The target was a bacterial DUF2442 domain-containing protein, with the sequence: MLQITRVDIVDGQTLDIELSNGHLILFDTRHLPKTNHSYDVLRDLEVLPRPGTDGQNIFWRDGPRIALEEILQWLSIQQ

The starting binder was a nanobody, numbered sequentially along its chain: QVQLVESGGGSVQAGGSLRLSCVASGDTFDVYLFGWFRQAPGKEREGVAALISRSGRAYYADSVKGRFTVSLDNAKNTVYLQMNSLKPEDTALYYCAANADGGAFWLQPKYYDYWGQGTQVTVSA

Co-folded model of the target and the binder:
């Protein structure tokens, strides 16, 4: 099963995501869905730089969660 | 729309150096990620290096780590690839690419929306 082994924020807004197969995803948080108000908290410079992971999700304390599957789906719908 | 134009390719003996340039024009404010790719005859296009446009943070394929350096001059919208200690295996057509969609497996060409026409690098033994 593919899992998140490390997540970091770089440049204040990019998720640098390492997977169990060694692949790296660079994901710009500005492209999170804006119709979901739970993502609004990521504009807070006290919140955005402190993501965590449980292997299947990226989450912020008292904030949004993003499943790895959601990120992969987002990447698959890009042209 | 983003246009990318590479230059700086050429022929060099093994152990030599080349610097590639990629000038970006158009809607470059939206570019999130620049990538360098290469393709040898009969092979698939492969990722070489990438750079986050806002920060200049760089990532490299294992085969080029320690030999290649990617950088960005924001004032000129120009991405560079400094290639040192070149090997015959580095012979390829080198492409500059850009992602404006905000997410990528950075080594994979399918996640890059804009591409240059390429510049040839030939490394002789």
């Amino acid at each position: 099963m593919l899992q998140i082994t490390r997540v970091d924020i770089v440049d204040g807004q990019t998720l640098d995501i390492e997977l169990s197969n060694g692949h790296l995803i660079l994901f710009d948080t500005r492209h999170l869905p804006k119709t979901n108000h739970s993502y609004d908290v990521l504009r807070d410079l006290e919140v955005l730089p402190r993501p965590g992971t449980d292997g299947q999700n990226i989450f912020w304390r008292d904030g949004p969660r993003i499943a790895l599957e959601e990120i992969l789906q987002w990447l698959s719908i890009q042209q | 729309q983003v246009q990318l134009v590479e230059s700086g390719g050429g022929s060099v003996q093994a152990g030599g150096s080349l610097r590639l340039s990629c000038v970006a024009s158009g809607d470059t404010f939206d570019v999130y990620l620049f990538g360098w790719f290469r393709q040898a005859p009969g092979k698939e296009r492969e990722g070489v290096a990438a750079l986050i446009s806002r920060s200049g943070r760089a990532y490299y394929a294992d085969s080029v780590k320690g030999r290649f350096t990617v950088s960005l001059d924001n004032a000129k919208n120009t991405v560079y690839l400094q290639m040192n200690s070149l090997k015959p295996e580095d012979t390829a057509l080198y492409y500059c690419a850009a992602n404006a969609d905000g997410g990528a497996f950075w080594l994979q060409p399918k996640y890059y929306d804009y591409w240059g026409q390429g510049t040839q690098v030939t490394v002789s033994a």

All structures and effects described here were computed rather than measured, each outcome coming from a comparison of predicted interfaces.

The first candidate carried G102L, and its predicted interaction with the target suffered relative to the starting design. G102, in the binder's CDR3 loop, had formed a backbone-to-backbone hydrogen bond with target D28. With leucine there, the binder could not be placed reliably. Glycine takes up little room and adopts conformations that other residues disfavor, and either property may have allowed the backbones to meet.

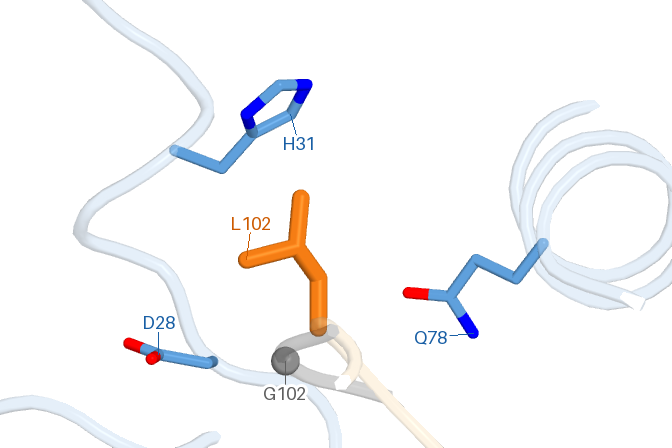
G102L is shown with the old side chain in gray, the new one in orange and target residues D28, H31 and Q78 in blue. Only one of the repeated predictions is pictured each time, with dashes for its possible hydrogen bonds; only those that persist from model to model count as bonds in the text.

The G102V variant was assessed next, and its modelled binding was weaker than that of the running best. The backbone pairing with target D28 again gave way to an uncertain pose. Valine is smaller than leucine but branches close to the backbone, and the two results suggested that this position had little tolerance for branched side chains.

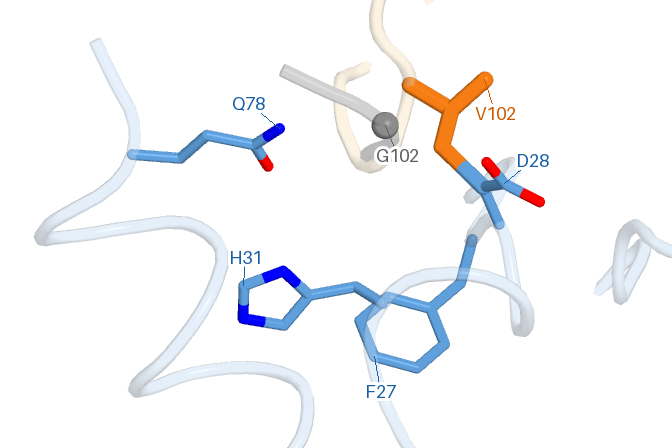
G102V is shown beside target F27, D28, H31 and Q78.

Under F105S, predicted binding was severely impaired. The CDR3 phenylalanine had rested against a largely hydrophobic patch formed by target L19, H23, I25, L72 and L75, whereas the serine variant yielded no dependable complex. A small, polar side chain was probably a poor partner for that surface.

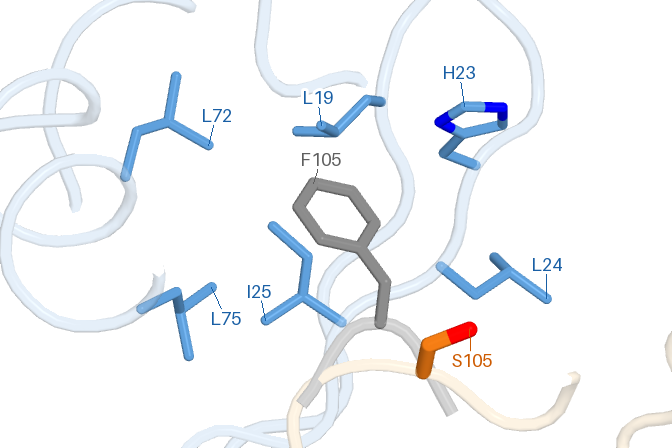
F105S is shown among target L19, H23, L24, I25, L72 and L75.

The CDR2 swap I52S was predicted to weaken binding greatly. Isoleucine had contacted target T14 and L26, but with serine the binder's position was unresolved. The loss of nonpolar contact around target L26, on which several binder residues converged, offered a plausible explanation.

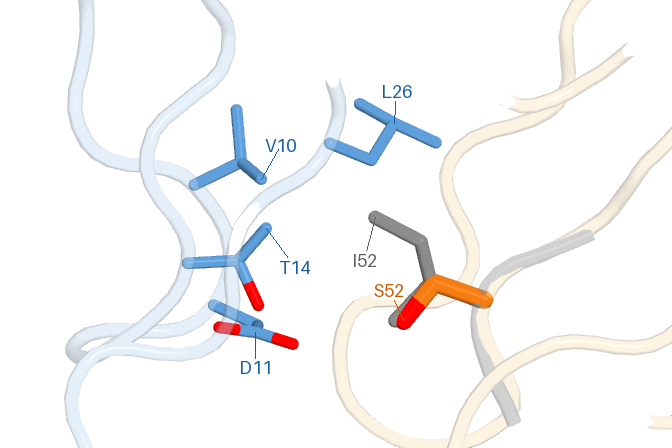
I52S is overlaid on the earlier design's pose, with target V10, D11, T14 and L26.

The binder carrying A104L fell far short of the running best in computed binding. A104, in CDR3, had hydrogen-bonded through its backbone to that of target L26, and no trustworthy arrangement emerged after the swap. Although leucine has the same backbone groups, its bulk may have prevented a close approach to the target strand.

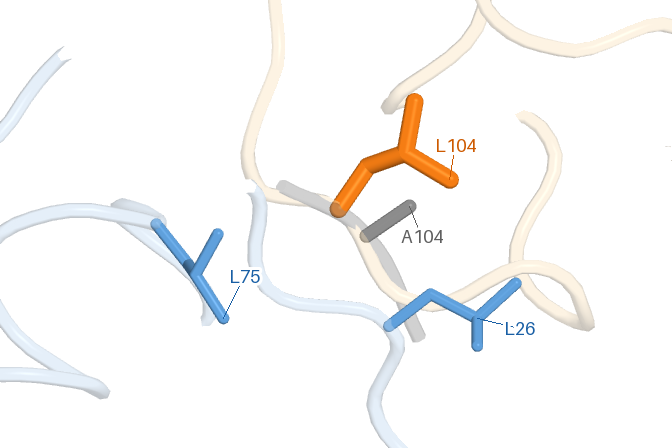
A104L is shown near target L26 and L75.

With Y59M on the binder, predicted affinity decreased sharply. This CDR2 tyrosine had hydrogen-bonded to target D16 while lying against both D16 and L26; the variant's contacts could not be assigned with confidence. Methionine offers neither a hydroxyl for the carboxylate nor a flat ring, and either loss could have mattered.

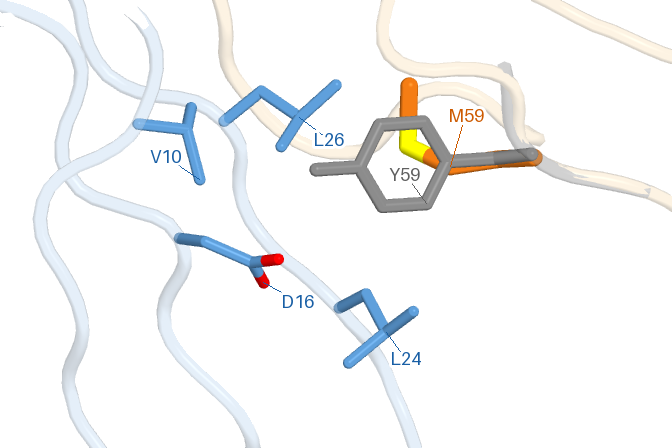
Y59M is overlaid on the earlier pose, with target V10, D16, L24 and L26.

The modelled interaction between the target and the R57S variant suffered heavily. R57, also in CDR2, had leaned against target V10, whereas the variant had no well-defined binding mode. Arginine carries a long hydrocarbon stem beneath its charge, and serine may have been too short to replace it.

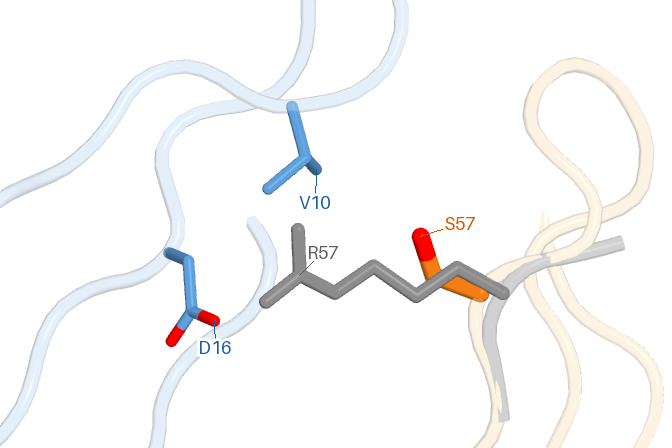
R57S is superimposed on the earlier pose beside target V10 and D16.

For R57V, expected binding was much weaker than that of the running best. No reliable pose showed whether valine could take over the contact with target V10. Since both a polar and a nonpolar replacement had fared poorly, the position appeared to require length, positive charge or both.

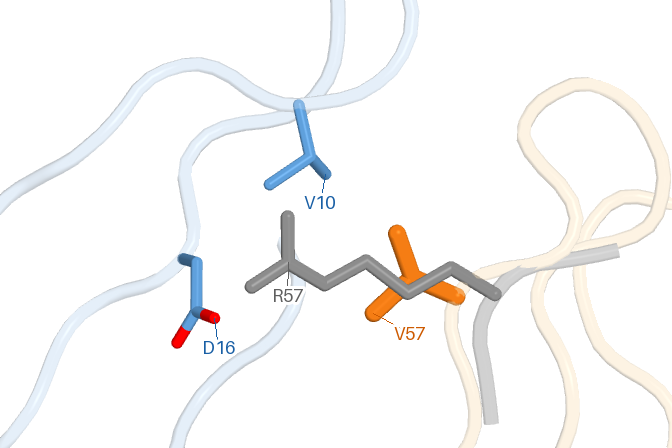
R57V is superimposed on the earlier pose beside target V10 and D16.

Under D101R, predicted binding was greatly improved. The CDR3 aspartate had simply rested against target Q78. Arginine retained that contact and added a hydrogen bond to the Q78 backbone, while its own backbone bonded to target H31. Elsewhere, binder W106 gained a backbone pairing with target L24, and binder I52 lost touch with target T14. The benefit may have come from replacing a short, acidic side chain with a long hydrogen-bond donor able to reach a backbone carbonyl. D101R was carried forward in the new running best.

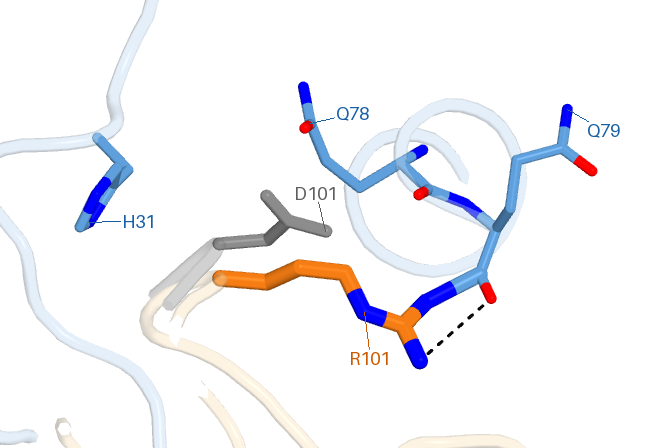
D101R is shown with target H31, Q78 and Q79.

On that background, the CDR1 swap Y32F was predicted to strengthen binding. In the running best, tyrosine had hydrogen-bonded to target T14 and contacted L26 and D28. Phenylalanine gave up the hydrogen bond but lay across target T14, L26, F27 and D28, while the backbone bond between binder W106 and target L24 disappeared. A buried hydroxyl must repay the cost of leaving water, so the plain ring may have suited this surface better. Y32F joined D101R in the running best.

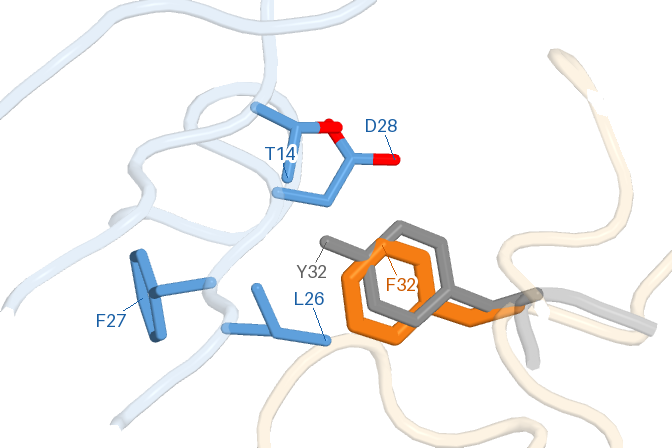
Y32F is shown against target T14, L26, F27 and D28.

The candidate carrying R57K roughly matched the running best in modelled binding. Lysine kept arginine's contact with target V10, and binder W106 regained its backbone bond to target L24. Unlike serine and valine, lysine is long and positively charged, which supported the earlier inference without separating the two properties. The swap was not retained.

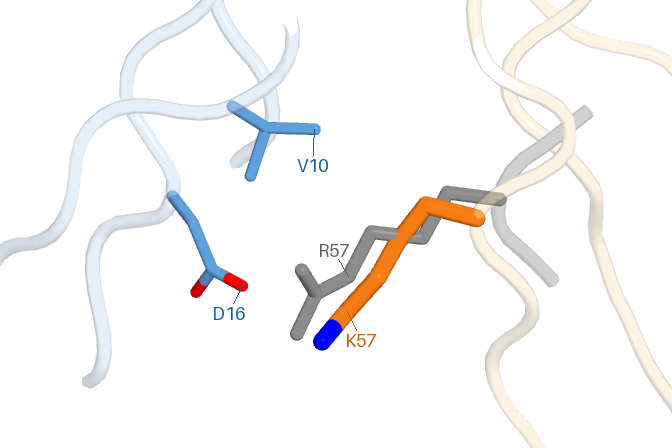
R57K is shown near target V10 and D16.

With F105I, computed affinity stayed about level with the running best. Of the target residues that phenylalanine had touched, isoleucine reached only H23. Binder W106 meanwhile gained the backbone bond to target L24 but lost contact with L26. These contacts did not readily explain the tolerance. Set beside the serine result, obtained on the starting design, it hinted that hydrophobic character mattered more than the ring itself. F105 was kept.

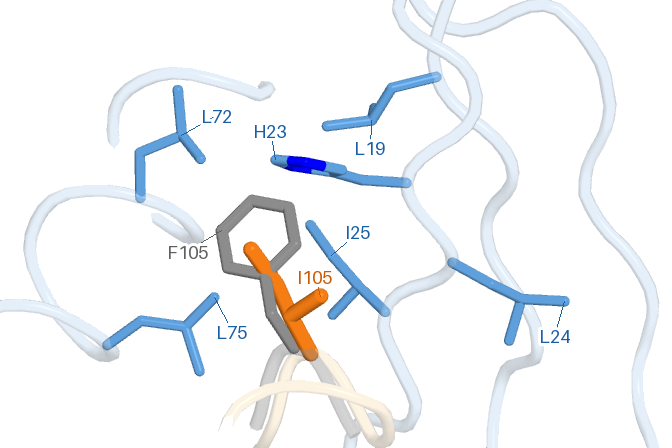
F105I is shown among target L19, H23, L24, I25, L72 and L75.

The predicted interaction of the R101P variant with the target suffered badly. In the running best, arginine still lay against target Q78, although its earlier hydrogen bonds were no longer seen. With proline, the complex became uncertain. Proline lacks arginine's reach and charge, and it may also have distorted the backbone immediately before binder G102.

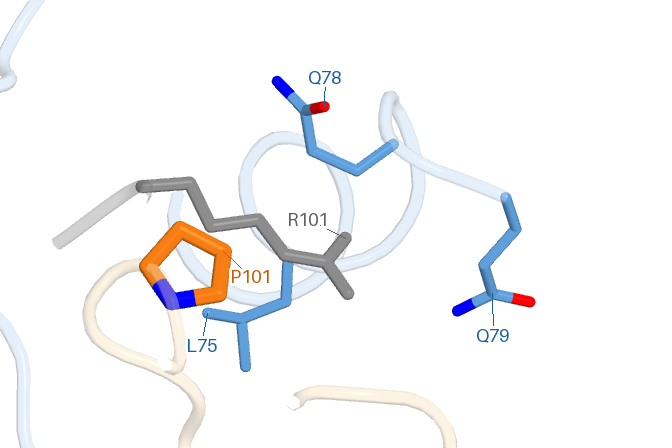
R101P is overlaid on the earlier pose, with target L75, Q78 and Q79.

When Y111T was assessed, its computed binding was weaker than that of the running best. The CDR3 tyrosine had contacted L75 in a target helix, whereas threonine touched target Q79 instead. A new hydrogen bond between binder Q108 and target H23 apparently did not make up for the loss of a broad ring against leucine.

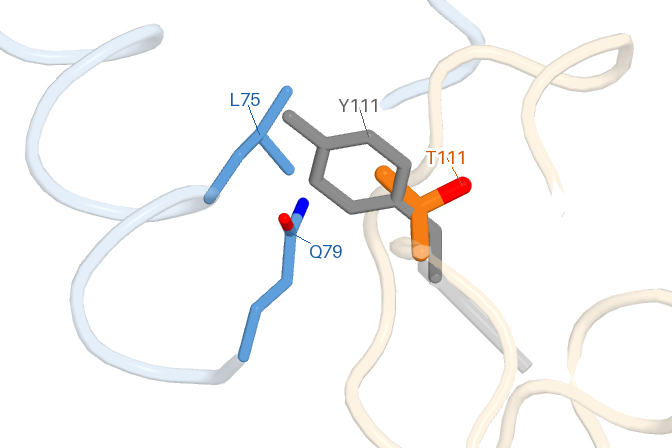
Y111T is shown beside target L75 and Q79.

Under W106V, predicted binding was essentially preserved. At this CDR3 position, valine maintained tryptophan's contacts with target L24 and L26 and formed the backbone bond with L24, while binder Q108 bonded to target H23. A compact hydrophobic residue, well suited to strand geometry, thus seemed sufficient. With no clear gain, the running best was unchanged.

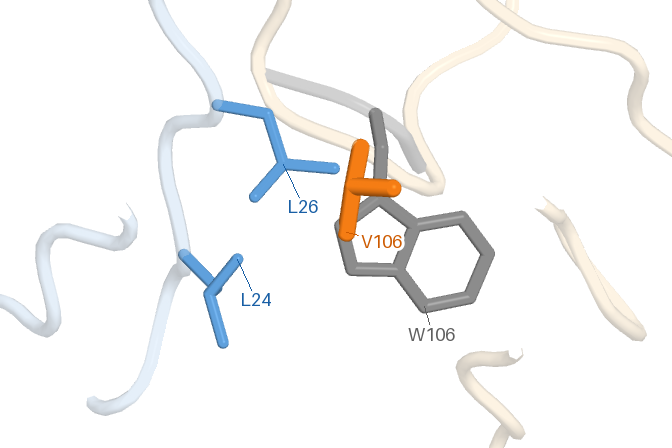
W106V is shown with target L24 and L26.

F32G was predicted to weaken binding substantially. The ring had spanned target T14, L26, F27 and D28, whereas glycine made no consistent contact with the target. Binder R101 gained a hydrogen bond to the backbone of target Q79, but this was probably outweighed by the lost packing and perhaps by a more flexible CDR1.

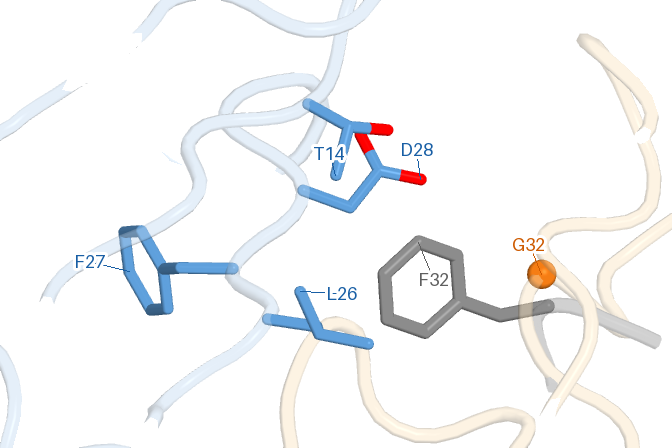
F32G is shown against target T14, L26, F27 and D28.

The best design overall was Y32F/D101R, which had a confidently modelled interface and was predicted to bind far better than the starting nanobody. Its sequence was: QVQLVESGGGSVQAGGSLRLSCVASGDTFDVFLFGWFRQAPGKEREGVAALISRSGRAYYADSVKGRFTVSLDNAKNTVYLQMNSLKPEDTALYYCAANARGGAFWLQPKYYDYWGQGTQVTVSA

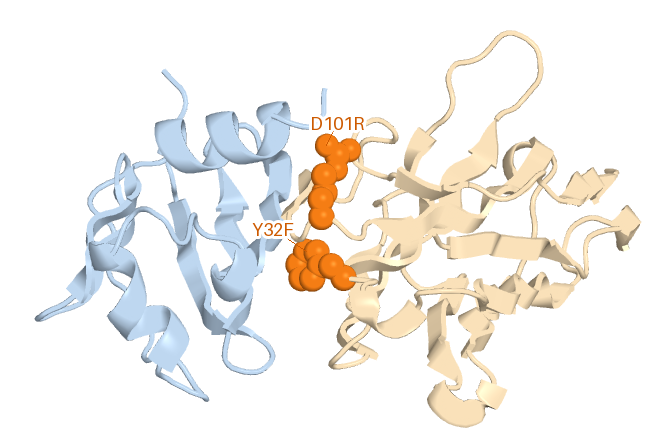
The whole final complex is shown with the target in pale blue, the binder in pale orange and the Y32F/D101R side chains as orange spheres.

Taken together, the predictions favored a binder that covered the target strands around L26 with nonpolar side chains while pairing with the backbone of target L26 and D28. On the binder, this meant phenylalanine at 32, isoleucine at 52 and tyrosine at 59, the last also bonding to target D16, with small residues at 102 and 104 where the backbones met. Long, positively charged side chains were preferred at 57, where arginine or lysine reached target V10, and at 101, where arginine lay against target Q78. Tyrosine was preferred to threonine at 111, beside target L75. Binder positions 105 and 106 were more permissive, separately accepting isoleucine and valine in place of their aromatic rings. The predictions disfavored added bulk at 102 or 104, serine at 52 or 105, short residues at 57, methionine at 59, aspartate or proline at 101, and removal of the side chain at 32.